Designing a nanobody against a Mesorhizobium antitoxin

The target, a Mesorhizobium antitoxin Xre/MbcA/ParS-like toxin-binding domain-containing protein: MNSPTRGALALDNLELRDRFVSEVPQLTSAEIGAQAGLKTKNPYATAARWKKAGNIFSVQHRGKEYFPAFQFREGRPHPTIKKALGALPPRLSAWQRAFWFMSTNGWLADKAPADMLDDPQSIIAAAEREGEEVVG

The starting nanobody: QVQLQESGGGLVQAGGSLRLSCAASGNISLIRNMGWYRQAPGKEREFVAAIYLSGRTYYADSVKGRFTISRDNAKNTVYLQMNSLKPEDTAVYYCASIMRGYWGQGTQVTVSS

Predicted starting complex, target first:
């Protein structure tokens, strides 16, 4: 049985970031605002507010900000995202969080966290495991 | 040890429809979140649509409302229904396992004006 997610966190590099941005569905701040359907004059305000509140996360790549689309349901953040972000070690970078969500995870029966957002208990438990010291 | 094979491409007039299929074989437990991507001549490959293991779907803005991704897990096949096709949709279409490194060989879609 493989150690959960250790390899994914160790493989953060520019090629993997390029692949993530090109392969994983992404939204821009303006697209988030449009999909939210809230009455606001600033099309970027909704994404900024949700990010500051910890409801969503973004990654920065080649000078652009991307928001992985799996975070949203019906134009709103999925509640499990905030729970997972709160349970992950705070020292993880934005990219380490992004790779965690998309990598198979042994604590999740080799499913990726992005596949299991409707099971918050399993997600939270797996996220807490990332804070545990790995004794190898 | 996974193979992905696209089919269903071809030549179609603008406004027409095509349905692409992506059949998976081999160790299908490695097939999770799937996506369609396209590459027109002289352009970078771009995201078109994705379907996650949960059944969640995602679309590029340029295809929303016109394209529908679906999957049949019993057949290990992912589909892309393309309606209201435009000349700008002309490209080689690839299916892939998102972030897992398995790609199909591509199928040509050509939309004539």
């Amino acid at each position: 049985m493989n150690s959960p997610t250790r390899g994914a966190l160790a493989l953060d590099n520019l090629e993997l970031r390029d692949r993530f941005v090109s392969e994983v569905p992404q939204l821009t701040s303006a697209e988030i605002g449009a999909q939210a359907g809230l009455k606001t004059k600033n099309p970027y305000a909704t994404a900024a507010r949700w990010k500051k509140a910890g409801n969503i996360f973004s990654v920065q790549h080649r000078g652009k900000e991307y928001f992985p689309a799996f975070q949203f349901r019906e134009g709103r953040p999925h509640p499990t995202i905030k729970k997972a972000l709160g349970a992950l070690p705070p020292r993880l970078s934005a990219w380490q969080r992004a790779f965690w969500f998309m990598s198979t995870n042994g604590w999740l029966a080799d499913k990726a966290p992005a596949d299991m957002l409707d099971d918050p208990q399993s997600i939270i438990a797996a996220a807490e495991r990332e804070g545990e010291e790995v004794v190898g | 040890q996974v193979q992905l094979q696209e089919s269903g491409g071809g030549l179609v007039q603008a406004g027409g429809s095509l349905r692409l299929s992506c059949a998976a074989s081999g160790n299908i437990s490695l097939i999770r979140n799937m996506g369609w991507y396209r590459q027109a001549p002289g352009k970078e490959r771009e995201f078109v649509a994705a379907i996650y293991l949960s059944g969640r779907t995602y679309y590029a803005d340029s295809v929303k409302g016109r394209f529908t991704i679906s999957r049949d897990n019993a057949k290990n096949t992912v589909y892309l229904q393309m309606n209201s096709l435009k000349p700008e949709d002309t490209a080689v279409y690839y299916c892939a396992s998102i972030m897992r490194g398995y790609w199909g060989q591509g199928t040509q879609v050509t939309v004539s004006s």

The site comprised helical target residues, including L16, R19, F20, E23, A69, F70, M102, A114 and D115, and loop residues such as V24, P25, R73 and T104. The binder met it with all three CDR loops and part of its framework. Numbering runs sequentially along each chain, without an antibody scheme. All structures and effects on binding were computed, not measured.

1. The first mutations were R to K at position 32 and R to T at position 100. In CDR1, R32 had hydrogen-bonded to the backbone of target D110; in CDR3, R100 had grazed target R19 and T104. The pair made predicted binding much stronger and became the running best. K32 only brushed target T104 and D110, and T100 brushed R19 and E23. These light contacts explained little, and neither mutation could be credited alone.

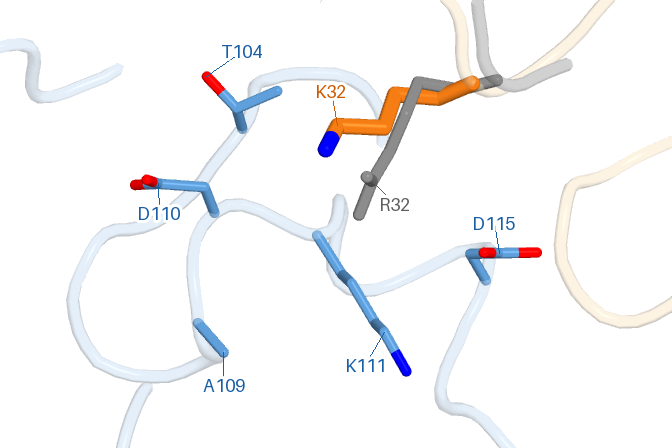
R to K at position 32 near target T104 and D110, with the old side chain gray, the new one orange and target residues blue. In every panel, a dashed line is a polar contact in that particular model; the text counts only contacts that most of the models share.

2. This step combined Y to S at position 52, Y to D at position 58 and I to T at position 98. Y52 and Y58, in CDR2, had rested against target M102 and against P25, A69 and F70, respectively; I98, in CDR3, had met E23 and V24. Predicted binding was greatly impaired. No reliable pose emerged, perhaps because small polar groups replaced so much nonpolar surface.

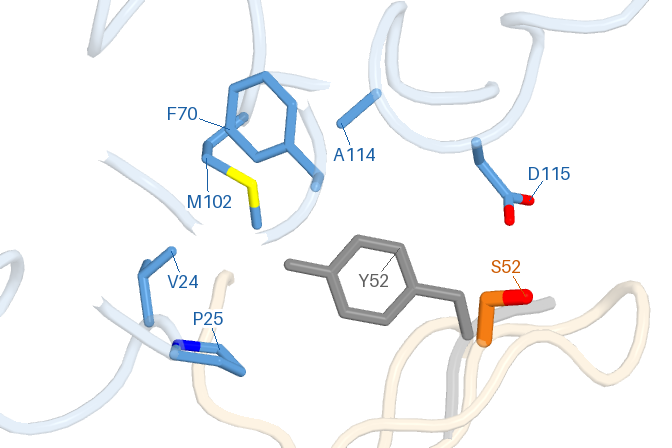
Y to S at position 52, overlaid on the earlier pose, near target P25, F70 and M102.

3. Let's talk about T to N at position 100, where threonine had lightly touched target R19 and E23. It hurt predicted binding badly. The complex had no dependable arrangement, which such marginal contacts did not explain.

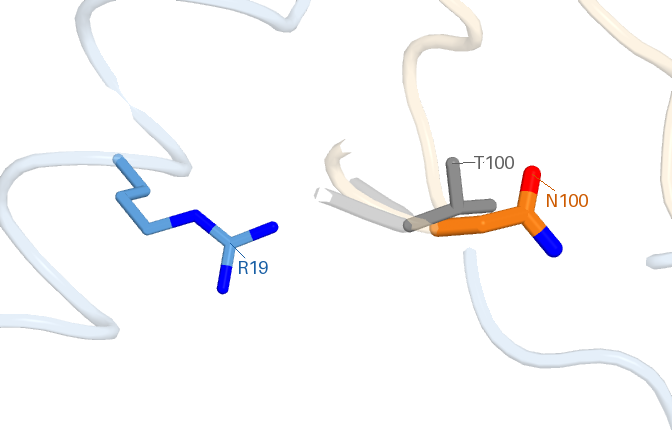
T to N at position 100, overlaid on the earlier pose, beside target R19.

4. Next came M to F at position 99. This CDR3 methionine had nestled against target L16, R19, F20 and V24, its backbone hydrogen-bonding to R19 and E23. The mutation made predicted binding much weaker. The ring kept most of these contacts, trading V24 for the target's own F99 and M102. A flexible chain may have fitted this pocket better than a rigid ring.

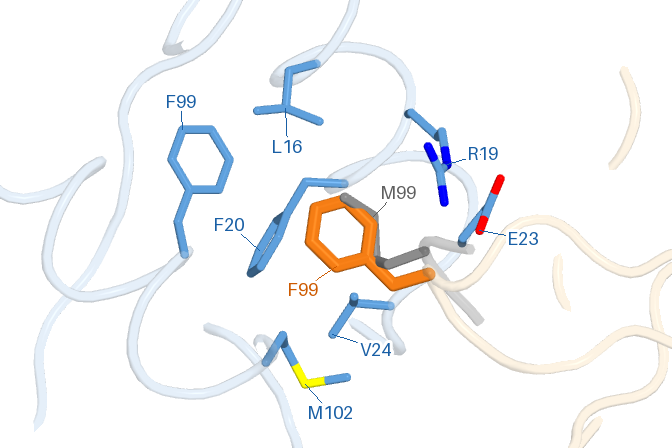
M to F at position 99 among target L16, R19, F20 and V24.

5. The mutation here was N to S at position 33, in CDR1, where asparagine had skimmed target M102 and D115. Modelled binding was severely impaired. The binder found no convincing placement; serine was possibly too short to reach those residues.

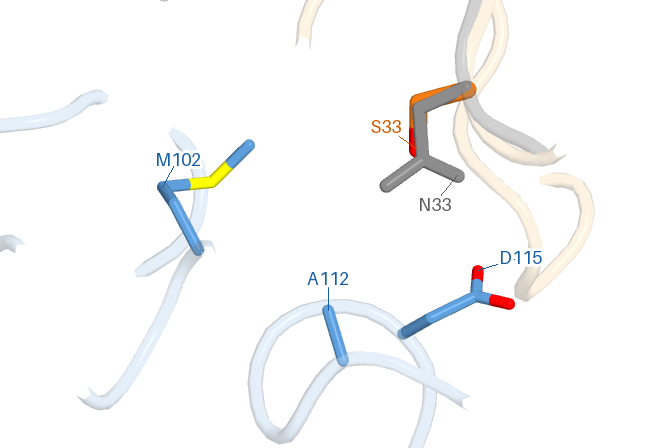
N to S at position 33, overlaid on the earlier pose, near target M102 and D115.

6. Let's talk about N to G at position 33, which removed the same side chain beside target M102 and D115. It hurt predicted binding greatly. G33 made no lasting contact, and binder M99 lost target L16. As with serine, reach was probably lacking.

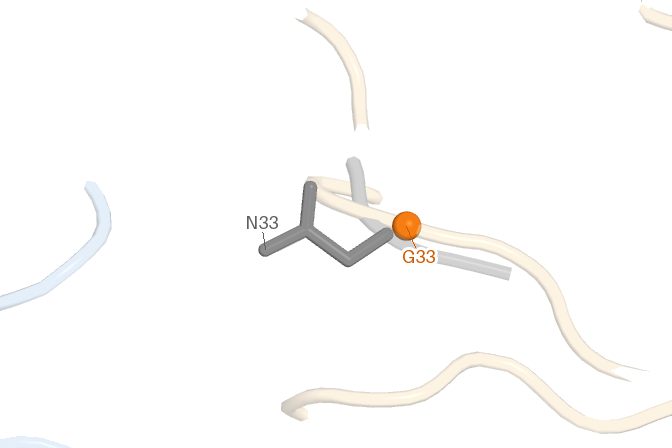
N to G at position 33, with the old binder overlaid on the new pose and no target residue close enough to draw.

7. This step tried L to K at position 53, in CDR2. Leucine had leaned on target K111 and D115, with a backbone hydrogen bond to D115. The mutation made predicted binding weaker. The bond survived but the packing went; elsewhere, binder K32 gained packing on target T104 and M99 lost L16. A positive charge may have sat poorly near target K111.

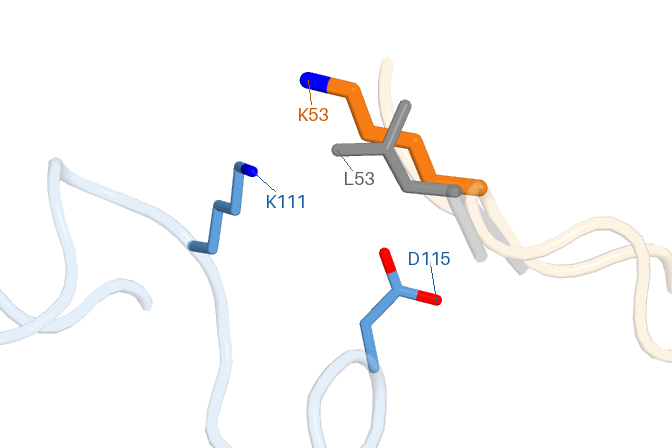
L to K at position 53 beside target K111 and D115.

8. Y to G at position 58 removed the ring lying on target P25, A69 and F70. Predicted binding was heavily impaired. Glycine held no stable contact, the binder shifted, and its Y52 and R56 left target M102 and R73, respectively. The ring apparently anchored CDR2.

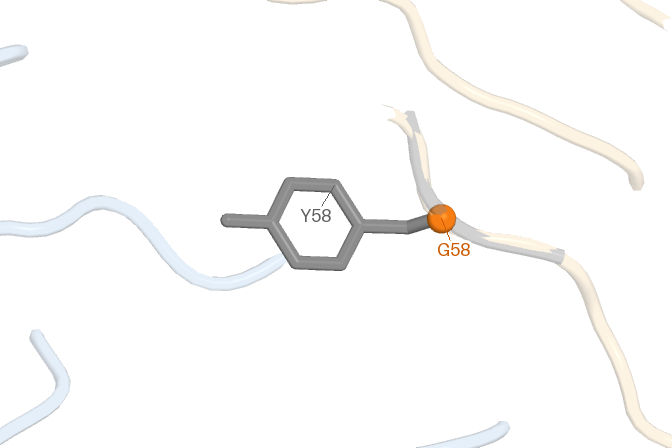
Y to G at position 58, with the old binder overlaid on the new pose and no target residue close enough to draw.

9. Let's talk about N to H at position 33, again replacing the asparagine that skimmed target M102 and D115. It helped predicted binding and joined the running best. H33 packed against M102 and hydrogen-bonded to D115, while binder Y52 gained target F70. Histidine probably supplied the reach that serine and glycine lacked, along with a polar ring suited to both neighbors.

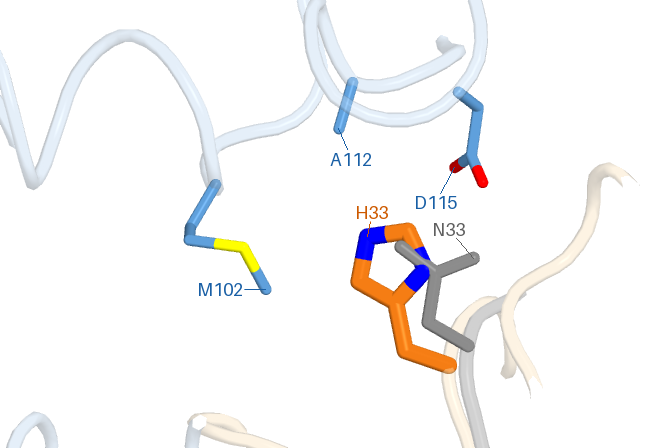
N to H at position 33 near target M102 and D115.

10. This step paired Y to R at position 52 with Y to H at position 58. Y52 had covered target P25, F70, M102 and A114, and Y58 had covered P25, A69 and F70. Together they made predicted binding far weaker. No trustworthy pose remained; charged or more polar groups presumably suited this hydrophobic patch poorly.

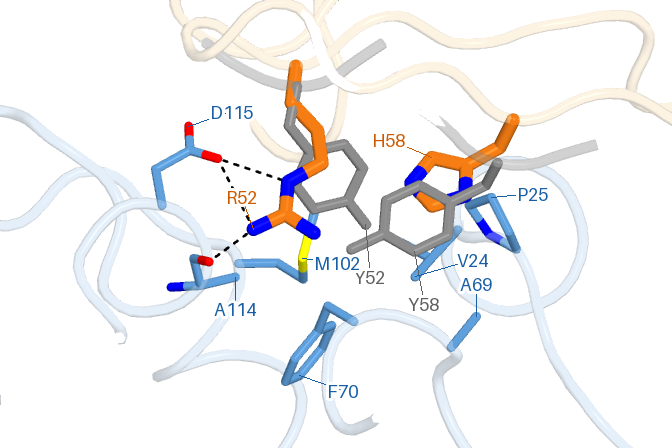
Y to R at position 52 and Y to H at position 58, around target P25, A69, F70 and M102.

11. Next were K to Y at position 32 and Y to L at position 52. K32 had rested on target T104, and Y52 on the hydrophobic patch. Modelled binding was greatly impaired. Y32 still met T104 and binder S54 gained a hydrogen bond to target D115, but L52 merely grazed A114 and D115. Lost ring packing was the likelier cause, though it was not isolated.

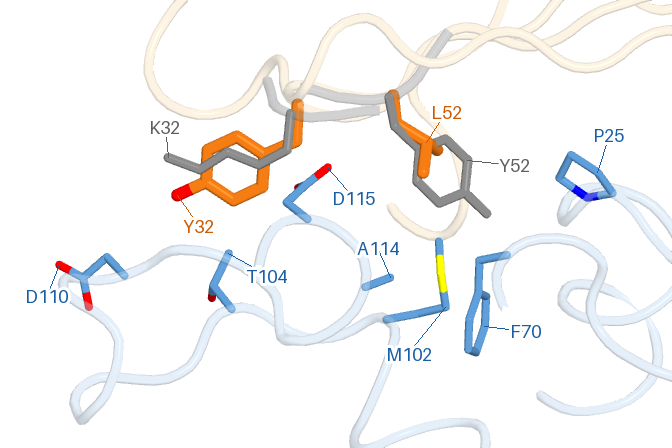
K to Y at position 32 and Y to L at position 52, near target F70, M102, T104 and A114.

12. Let's talk about L to R at position 53 with I to N at position 98. L53's backbone had bonded to target D115, and I98 had pressed against E23 and V24. The pair hurt predicted binding badly. The pose became uncertain, and either the added positive charge or the lost nonpolar contact could have been responsible.

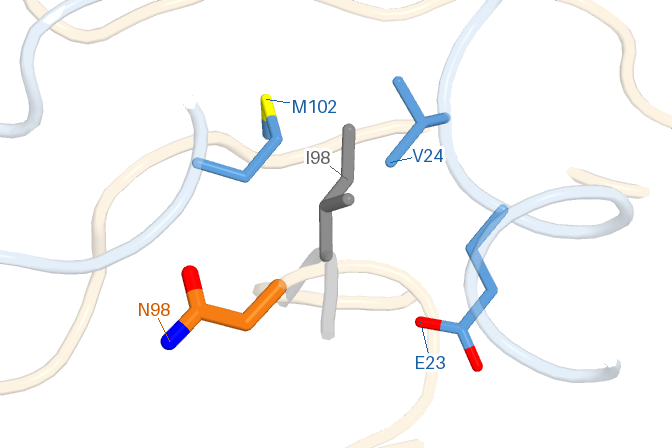
I to N at position 98, overlaid on the earlier pose, near target E23 and V24.

13. This step joined R to K at position 56 with G to L at position 101. R56, in CDR2, had lain against the like-charged target R73; G101, in CDR3, had brushed R19. The mutations made predicted binding much weaker. No credible pose resulted. Leucine might have crowded the interface or strained the loop, but the two effects were inseparable.

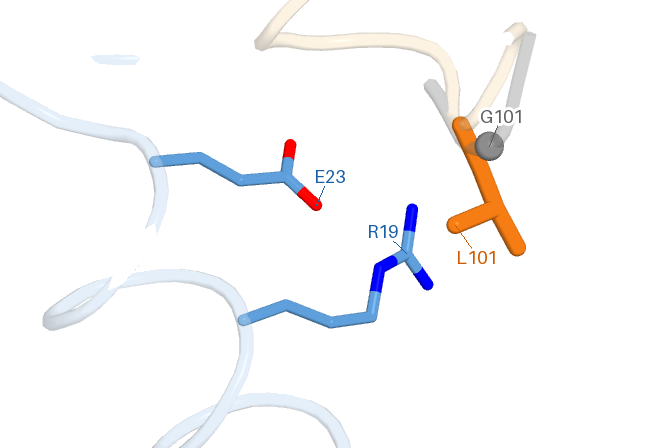
G to L at position 101, overlaid on the earlier pose, near target R19 and E23.

14. Then came S to P at position 54 and Y to L at position 58. S54, in CDR2, had touched target D115 and bonded to it through the backbone; Y58 had covered P25, A69 and F70. Predicted binding was severely impaired, with no reliable placement. Proline lacks a backbone NH and leucine a flat ring, so either could have mattered.

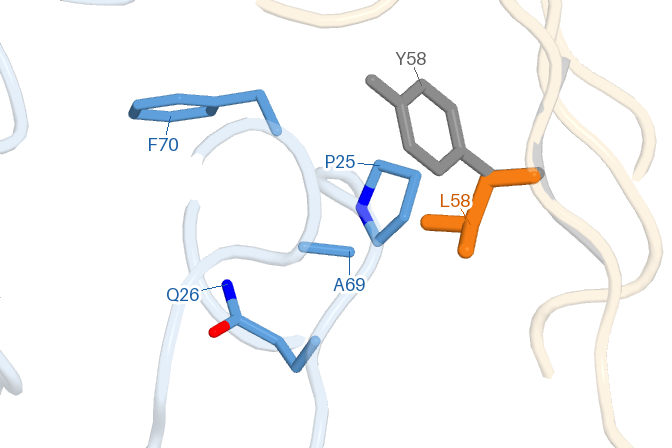
Y to L at position 58, overlaid on the earlier pose, near target P25, A69 and F70.

15. Let's talk about I to T at position 28, L to D at position 53 and R to Q at position 56. I28, in CDR1, had made no consistent contact, L53's backbone had bonded to target D115, and R56 had abutted R73. The trio helped predicted binding and became the running best. T28 stayed clear of the target. D53 kept the bond and packed against D115 despite their shared charge, while Q56 packed on R73 and hydrogen-bonded to it. Relief of repulsion at R73 was a plausible but unisolated cause.

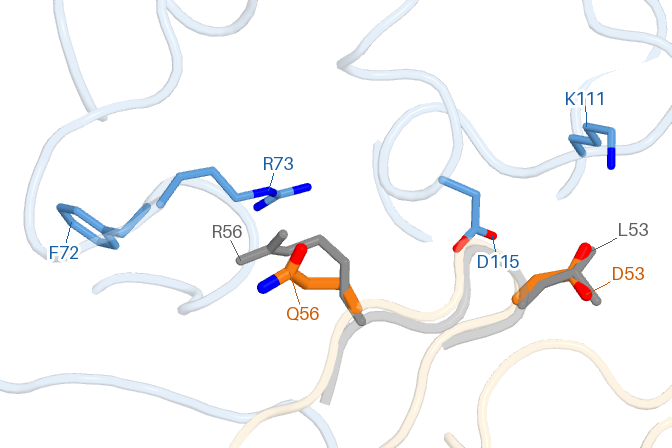
L to D at position 53 and R to Q at position 56, near target R73, K111 and D115.

16. This step combined H to F at position 33, Y to G at position 52 and Q to E at position 56. H33 had met target M102 and D115, Y52 the hydrophobic patch, and Q56 R73. The mutations made predicted binding far weaker. F33 packed on M102, A114 and D115 without a hydrogen bond, G52 only skimmed D115, and E56 formed a salt bridge with R73. Binder S54 traded packing on D115 for another hydrogen bond, K32 left target T104, and M99 lost its bond to R19. Losing Y52's ring and H33's bond probably outweighed any gains.

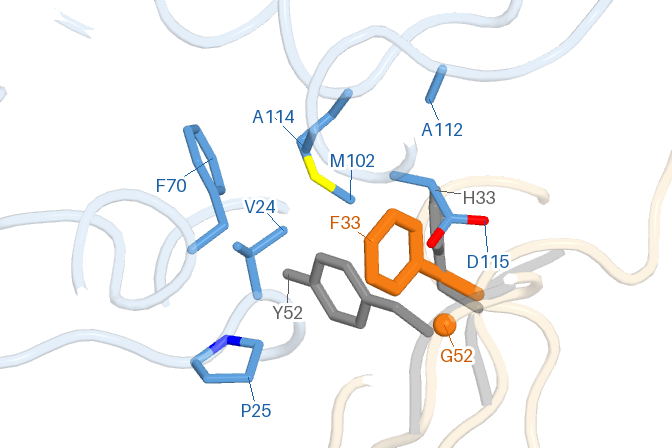
H to F at position 33 and Y to G at position 52, near target P25, F70, M102 and D115.

The overall best came from step 15 and carried T28, K32, H33, D53, Q56 and T100. Its interface was confidently modelled, and its predicted binding far exceeded that of the starting design.

Its sequence: QVQLQESGGGLVQAGGSLRLSCAASGNTSLIKHMGWYRQAPGKEREFVAAIYDSGQTYYADSVKGRFTISRDNAKNTVYLQMNSLKPEDTAVYYCASIMTGYWGQGTQVTVSS

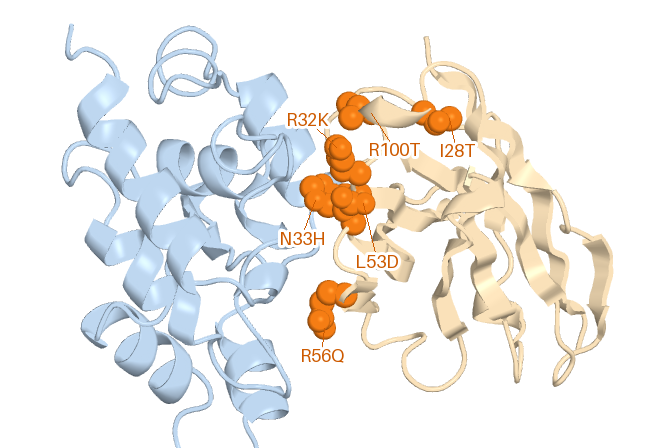
The final complex, target pale blue and binder pale orange, with side chains that differ from the start as orange spheres.

Against this target, the predictions favored tyrosines at binder positions 52 and 58 over the hydrophobic patch around target P25 and F70, although only position 58 was tested alone. They favored flexible methionine at 99 beside target L16 and F20, and histidine at 33 to span M102 and D115. With less direct evidence, they supported nonpolar I98 against target V24, neutral, polar Q56 at R73, and backbone hydrogen bonds from positions 53 and 54 to D115. Framework Y37, F47 and W103 also met target E23 or P25 but went untested. The mutations to avoid, by these predictions, were shrinking position 33, removing either CDR2 tyrosine ring, and placing lysine at 53, phenylalanine at 99 or asparagine at 100.